Binder substitutions against a DUF2203 family protein

The target is a DUF2203 family protein from Archaea, possibly a single domain of it.

Target sequence: MVGGDEAKPLGGRPMEPEAFTDNEDIISALPIKSHLVSLEAARFSLPTIKRLIPLLQSMQDQATALTEELNILMDGMLPEDPHIVEISDLLAKIVVEWQATNAAATASGAILSSIDPAIVEWYSVIDGRLALFCWNEGEADIEWFHWPEDGCLSRRPILEA

Starting minibinder: MDLFEKLVKILEKFRRFKKEGKKNSPSLRRLLEVIRAAIKIFGKFDGVSEEEVEEIIEKFEEA

Here is the predicted structure of the unmutated complex.
């Protein structure tokens, strides 16, 4: 039985990447199509993610405005209105651009949990347990993690040497 | 109003068109395909499970 350790430090220590492949309990708890990312690798990917997030946010804003306009048109106009075709084509372009931009932003194994404000997470291992690094928009670097059963609001500091 | 809710409202308007006996034009079919793709992308950011997204889409496509 693993005992409760509520008196222990609030933070946790990352596992070195070489040890990732030897822990079958951790790997089996990892969602399909996910992989473990070291703190160093997650931090290396962050500048690219920071550059792409405003693009993803702009696409969401554009899609929202177009969808709102479309809702108005469909209430007051015929279903074959040529503006509906125009908006459909614009939305289709946003879908394609989103997929490409999201693929680039998440190529490192990053998970976009929220678009605006942006919340980005990575699966990793802290103190021998599956965990998620958590970065919130506006933060300079990745300094927090949480357990899978918690959320980014219950995050804890990453302990480094 | 979040994007997912706005997208679902468009699906509800398609349902009204079907009840009124209007045929599904090529432009409306293309719009439905685009709305389906957008719902799958953006639904997860509003706390909607993939199962709920598929149920919503199937409900409107059966019509």
């Amino acid at each position: 039985m693993v005992g409760g350790d509520e008196a222990k430090p609030l933070g946790g220590r990352p596992m070195e990447p070489e040890a990732f492949t030897d822990n079958e309990d951790i790997i089996s708890a990892l969602p399909i199509k996910s992989h473990l990312v070291s703190l160093e690798a997650a931090r290396f990917s962050l500048p690219t993610i920071k550059r792409l997030i405003p693009l993803l946010q702009s696409m969401q804003d554009q899609a929202t405005a177009l969808t709102e306009e479309l809702n108005i048109l469909m209430d007051g106009m015929l279903p074959e209105d040529p503006h509906i075709v125009e908006i459909s084509d614009l939305l289709a372009k946003i879908v394609v651009e989103w997929q490409a931009t999201n693929a680039a932003a998440t190529a490192s194994g990053a998970i976009l949990s929220s678009i605006d404000p942006a919340i980005v997470e990575w699966y990793s291992v802290i103190d021998g347990r599956l965990a998620l690094f958590c970065w919130n928009e506006g933060e300079a670097d990745i300094e927090w993690f949480h357990w899978p059963e918690d959320g980014c609001l219950s995050r804890r500091p990453i302990l480094e040497a | 109003m979040d994007l997912f809710e706005k997208l679902v409202k468009i699906l509800e308007k398609f349902r009204r068109f079907k009840k009124e006996g209007k045929k599904n034009s090529p432009s409306l079919r293309r719009l439905l395909e685009v709305i389906r793709a957008a719902i799958k992308i953006f639904g997860k950011f509003d706390g909607v499970s993939e199962e709920e997204v598929e149920e919503i889409i199937e409900k409107f496509e059966e019509a």

Every structure and binding outcome here comes from prediction, and nothing was measured.

1. Problem: The starting design is the first parent, meaning the best binder so far. What follows from the binder substitutions K6→L + K9→F + A38→M + F42→N? K6 meets target T64, T67, E68 and N71, while K9 and A38 graze target N71 and V95. F42 lies against target Q60, A63, W98 and I115. Solution: The set is predicted to impair binding severely. The binder shifts, L6 keeps only target T64 and T67, and N42 finds no lasting partner. F9 and M38 gain contact, but probably too little to offset losing a large hydrophobic ring.

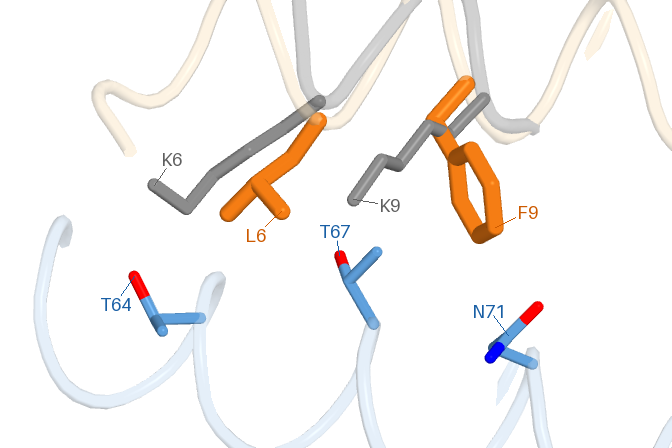
K6→L + K9→F near target T64, T67 and N71, with the old binder overlaid on the new pose, old side chains gray, new ones orange and target residues blue. Throughout, dashed lines are the polar contacts of just the one model drawn; the text goes by what most predictions agree on, which may be fewer bonds.

2. Problem: Binder I10, on the first helix, rests against target L70, N71 and M74. How does K6→R + I10→N + F42→L fare? Solution: It is far inferior by the score. R6 forms a salt bridge with target E68 and N10 hydrogen-bonds to target N71, but N10 loses M74 and L42 keeps only W98. The new polar bonds seem a poor exchange for nonpolar packing.

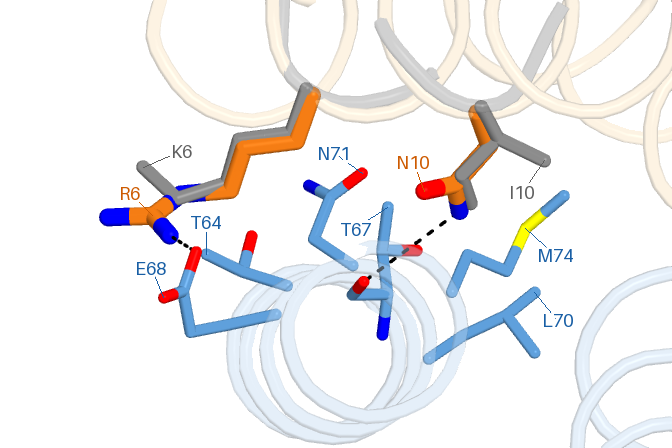
K6→R + I10→N beside target T64, T67, E68, L70, N71 and M74.

3. Problem: Binder L3 covers target A63, T64 and T67; K13 bonds to target N71 and D75; and F45 spans target W98 and L112 through I115. What does L3→D + K13→P + F45→M do? Solution: Predicted binding is greatly impaired. D3 hydrogen-bonds to target Q60 and T64, P13 touches only M74, and M45 meets Q60, W98 and I115. Proline removes the salt bridge to target D75 and may distort the helix, though its share of the loss is unknown.

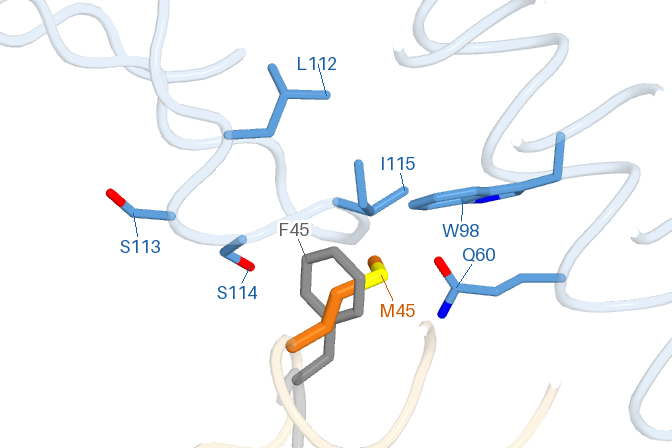
F45→M among target Q60, W98 and L112 through I115.

4. Problem: Binder F17 touches target M74 and P79, R30 pairs with target D89, and I41 lies along target V95, W98 and Q99. What comes of F17→A + R30→M + I41→M? Solution: The score is essentially unchanged, and the parent stays. M41 keeps isoleucine's partners, A17 loses contact, and M30 only grazes target S88. Neither the ring at 17 nor this salt bridge appears essential.

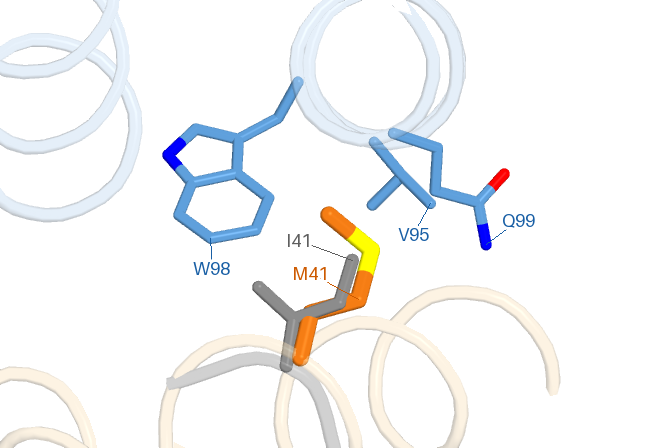
I41→M against target V95, W98 and Q99.

5. Problem: Binder F42 and F45 both lean on target W98 and I115, while K9 hardly reaches N71. How does K9→Q + F42→M + F45→W compare? Solution: A large impairment of binding is predicted. Q9 remains peripheral, and M42 retains only target W98. W45 reaches target L56 and hydrogen-bonds to N102 but leaves L112 through S114. A bigger ring at 45 apparently cannot make up for the reduced packing at 42, and may itself fit poorly.

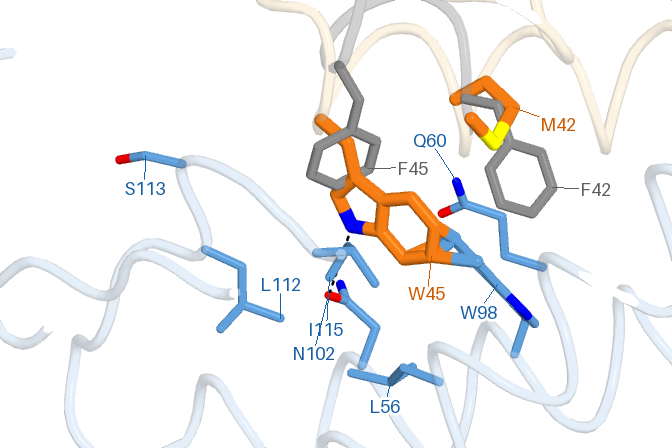
F45→W + F42→M amid target L56, Q60, W98, N102, L112, S113 and I115.

6. Problem: What about L3→Q + K9→R + F17→V + F45→M, which changes the binder side chains facing target A63, N71, P79 and W98, respectively? Solution: This trial is inferior by the score. Q3 hydrogen-bonds to target T64, T67 and the A63 backbone, R9 stays marginal, V17 loses contact, and M45 holds only W98 and I115. Since alanine was tolerated at 17, the polar residue at 3 or the methionine at 45 is the likelier cost.

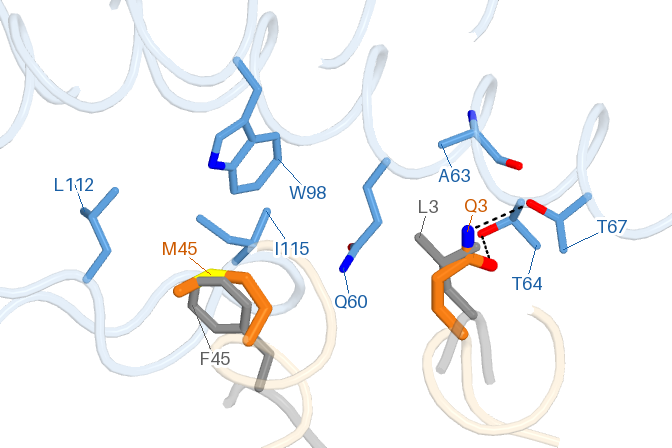
F45→M + L3→Q with target Q60, A63, T64, T67, W98, L112 and I115.

7. Problem: Early in the binder's second helix, S27 brushes target P79, E80 and V85, and L28 touches P79. Further along, F45 reaches the target strand at L112 through S114. What results from S27→G + L28→V + F45→L? Solution: Predicted binding holds about level, so the parent remains. G27 is still marginal, V28 keeps target P79, and L45 keeps W98 and I115. The strand contacts are lost, so losing them probably does not by itself explain the earlier setbacks.

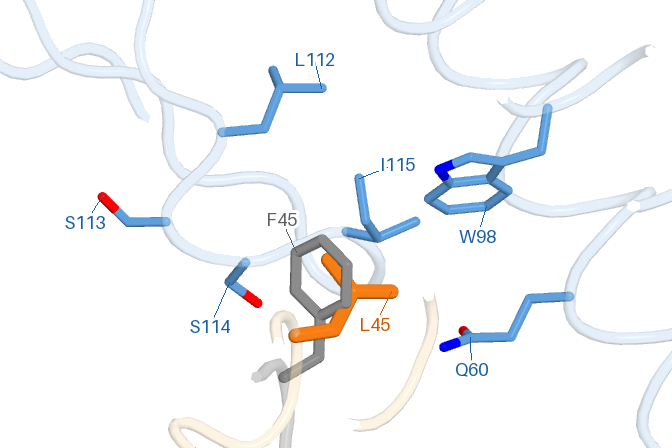
F45→L near target Q60, W98 and L112 through I115.

8. Problem: Binder L31 sits against target L70 and M74, with L28 at P79 and K9 just reaching N71. What is the effect of K9→H + L28→F + L31→Y? Solution: These substitutions are predicted to impair binding. H9 adds little, and F28 loses contact. Y31 leaves target L70 and M74 for P79, I84, V85 and S88, hydrogen-bonding to the backbone at P79 and V85. The rings may be too bulky to sit where the leucines did.

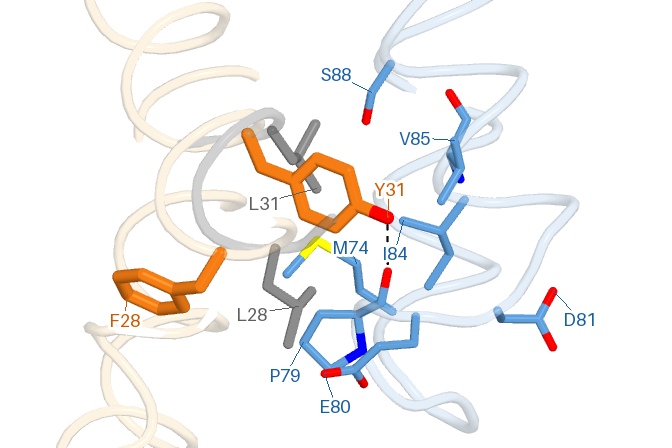
L31→Y + L28→F around target M74, P79, E80, D81, I84, V85 and S88.

9. Problem: Binder F14 scarcely meets target M74, F17 touches M74 and P79, and V34 lies against L91 and A92. How does F14→L + F17→Y + V34→T fare? Solution: It is superior by the score and becomes the parent. L14 settles against target M74, while Y17 lies along the loop at L78 and P79 and hydrogen-bonds to E80. T34 keeps valine's partners, and binder R30 loses its salt bridge. A closer fit to the loop and the helix end beside it plausibly explains the gain.

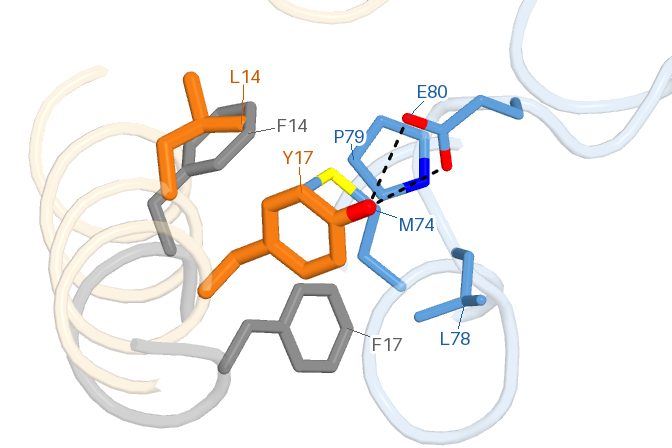
F17→Y + F14→L beside target M74, L78, P79 and E80.

10. Problem: Binder Y17 now bonds to target E80, K6 lies along T64, T67 and E68, and F45 still spans W98 and the strand. What does K6→V + Y17→M + F45→L change? Solution: Predicted binding hardly moves, and the parent is kept. V6 meets target T67 and N71, M17 meets M74 and P79, and L45 again holds W98 and I115. The bond from 17 to target E80 seems replaceable, perhaps offset by nonpolar contact or by binder R30 regaining its salt bridge.

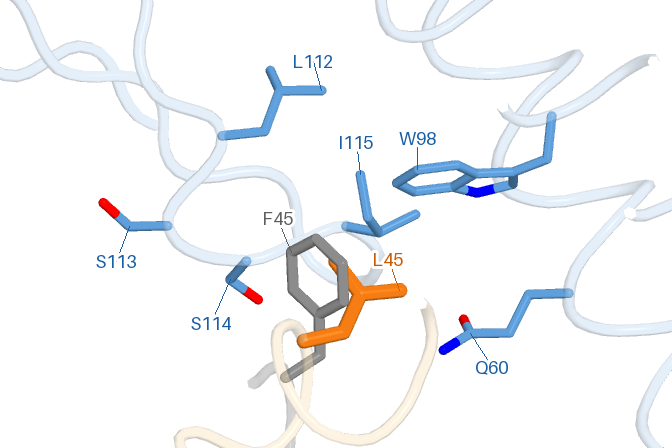
F45→L alongside target Q60, W98 and L112 through I115.

11. Problem: Binder G21 has no lasting target contact, S27 touches target E80, and A38 only skims V95. What follows from G21→Y + S27→P + A38→L? Solution: The set is predicted to improve binding and is carried forward. P27 adds target V85, L38 fits against L91 and V95, and Y21 stays off the target. Leucine probably fills space that alanine left open, and proline is easily accommodated near a helix's start, but neither is tested alone.

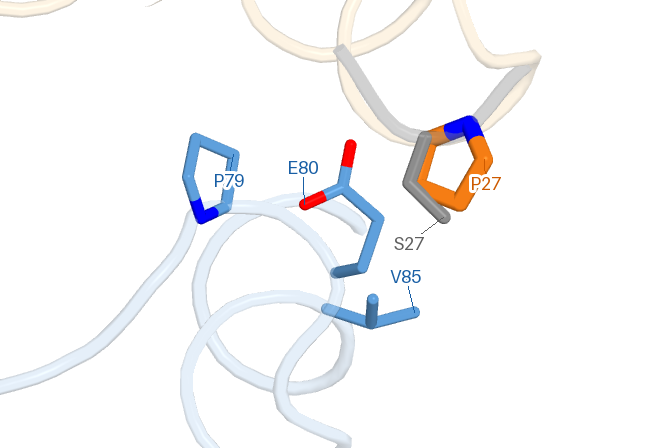
S27→P near target P79, E80 and V85.

12. Problem: Binder D2, K40 and E58 make no lasting contact with the target, whereas F45 meets target W98 and L112 through I115. How does D2→T + K40→R + F45→Y + E58→A compare? Solution: Superior by the score, it becomes the new parent. Y45 keeps most of the ring's packing and hydrogen-bonds to the target L112 backbone. That bond is an appealing explanation, although T2, R40 and A58, still off the interface, could act through the binder's fold or charge.

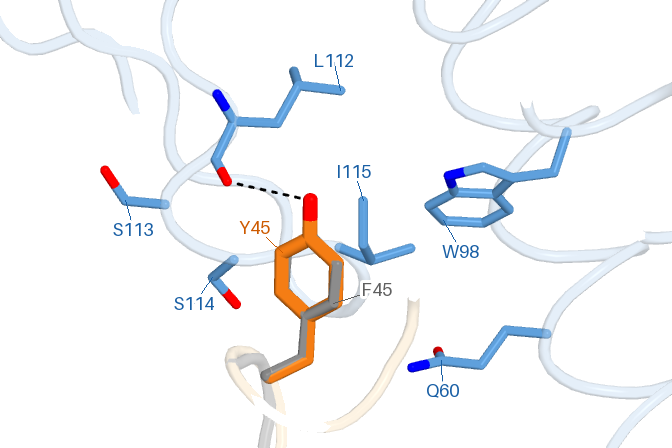
F45→Y among target Q60, W98 and L112 through I115.

13. Problem: Binder L7 touches target T67, T34 touches L91 and A92, A37 touches V95, and Y45 bonds to L112. What does L7→F + T34→S + A37→P + Y45→F do? Solution: Binding is predicted to be sharply impaired. All the new residues keep their predecessors' neighbors, though F45 cannot form the hydrogen bond. The contacts hardly explain so large a drop; proline in the middle of the second helix is a reasonable suspect.

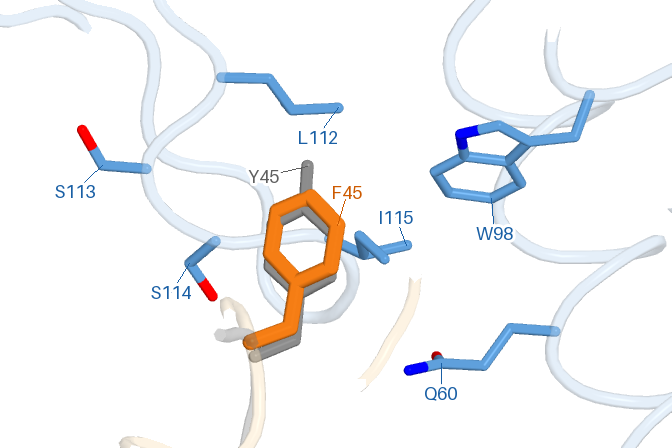
Y45→F beside target Q60, W98 and L112 through I115.

14. Problem: Binder L3 covers target A63, T64 and T67, P27 meets E80 and V85, R30 grazes S88, and I41 meets V95 and W98. What comes of L3→Y + P27→G + R30→Q + I41→R? Solution: The result is inferior by the score. Y3 hydrogen-bonds to target A63 and T67, and R41 to Q99, while G27 loses contact and Q30 stays marginal. Binder Y45 also parts from target W98. Lost packing may outweigh the added bonds.

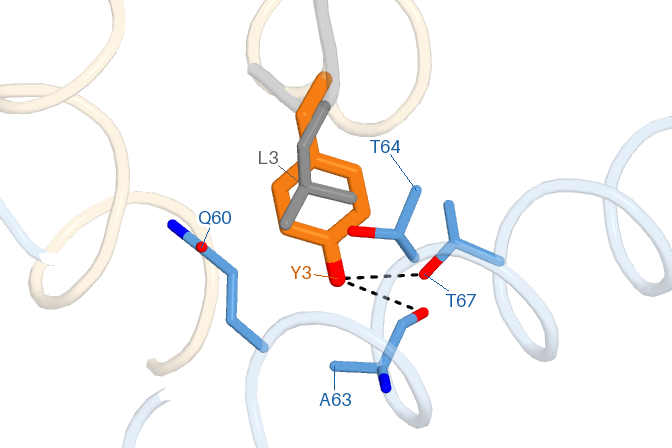
L3→Y near target Q60, A63, T64 and T67.

15. Problem: Binder L7 and I10 share target T67, L38 meets L91 and V95, and F42 meets Q60, A63 and W98. How does L7→I + I10→F + L38→F + F42→I fare? Solution: The prediction is for impaired binding. I7 keeps target T67 and F10 adds M74, but I42 holds only W98. F38 turns from target L91 and V95 toward A63, T64 and W98. A ring at 38 seems not to stand in for the one at 42.

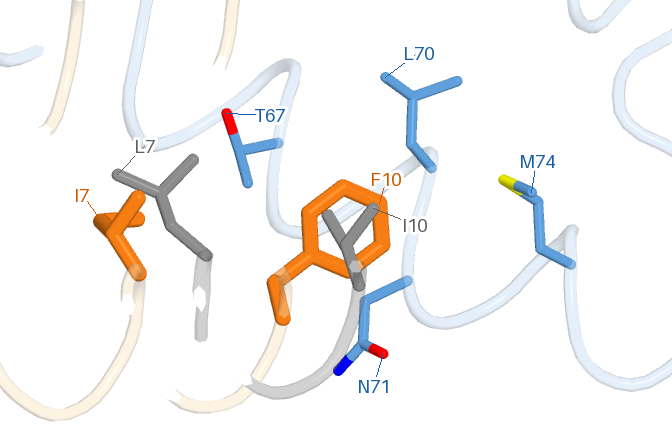
I10→F + L7→I against target T67, L70, N71 and M74.

16. Problem: Binder L14 rests on target M74 and P79, I35 skims L70, L7 touches T67, and F42 adjoins W98. What results from L7→I + L14→M + I35→E + F42→E? Solution: By the score, this design is inferior. I7, M14 and E35 make only faint contact, and E42 trades its packing for a hydrogen bond to target Q60. Carboxylates near target L70 and W98 probably pay for shedding water without finding a countercharge.

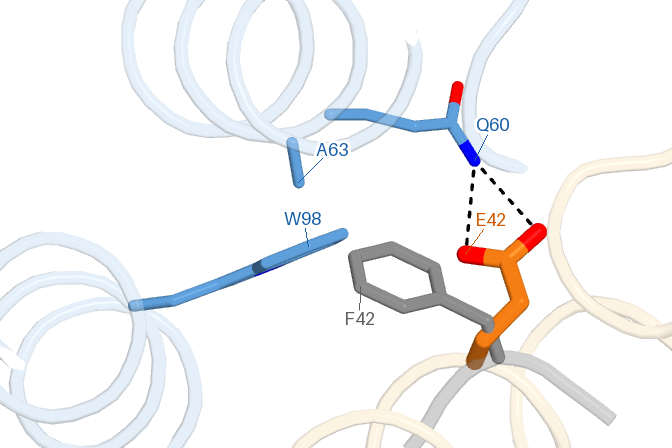
F42→E with target Q60, A63 and W98.

17. Problem: Binder L3 lies on target A63, T64 and T67, S25 hydrogen-bonds to E80, and I41 touches V95 and W98. What does L3→M + S25→T + I41→N change? Solution: The score is about even, and the parent stands. M3 and T25 preserve their predecessors' contacts, probably because their chemistry is similar. N41 keeps only target W98, suggesting some latitude at 41.

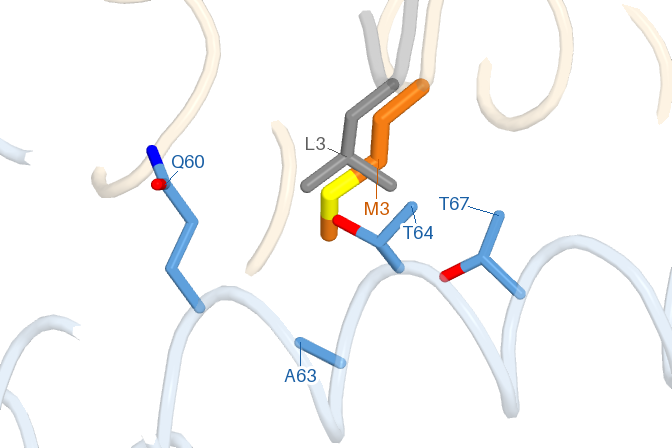
L3→M beside target Q60, A63, T64 and T67.

The best design is the one from trial 12, far superior to the start by the score and with a confidently predicted interface. It carries D2→T + F14→L + F17→Y + G21→Y + S27→P + V34→T + A38→L + K40→R + F45→Y + E58→A.

Final sequence: MTLFEKLVKILEKLRRYKKEYKKNSPPLRRLLETIRALIRIFGKYDGVSEEEVEEIIAKFEEA

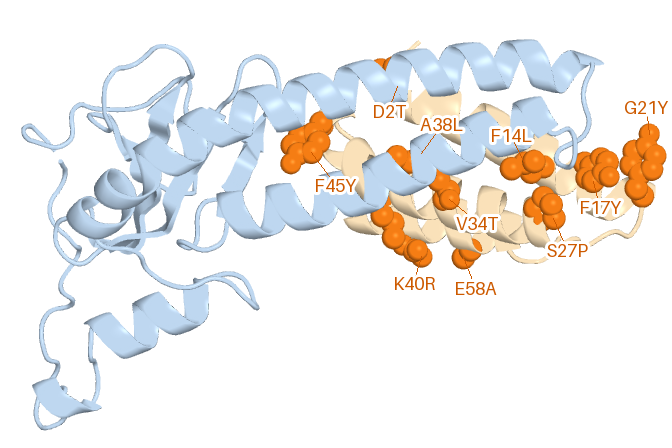
The final complex, with the target pale blue, the binder pale orange and side chains that differ from the start as orange spheres.

What does this target want from a binder? Every trial combines substitutions, so the answer for each position is an inference. The predictions most consistently favor phenylalanine at binder position 42, against target Q60, A63 and W98; every set replacing it fares worse. At 45 they favor tyrosine, which meets target W98 and I115 and bonds to the L112 backbone, with leucine tolerated. Leucine at 38 and threonine or valine at 34 suit the target helix bearing L91, A92 and V95.

On the binder's first helix, the predictions favor leucine or methionine at 3, leucine at 7 and isoleucine at 10, facing target A63 through N71, and keeping K13 opposite target D75. Binder L14, Y17, S25 and P27 together fit the target's M74 and its loop from L78 to E80. Binder positions 6, 17, 30 and 41 allow some variation.

The predictions disfavor proline in mid-helix, carboxylates beside nonpolar target surface, and sets that put rings in place of the binder's leucines at 28, 31 or 38. They favor new hydrogen bonds mainly where the nonpolar packing is preserved.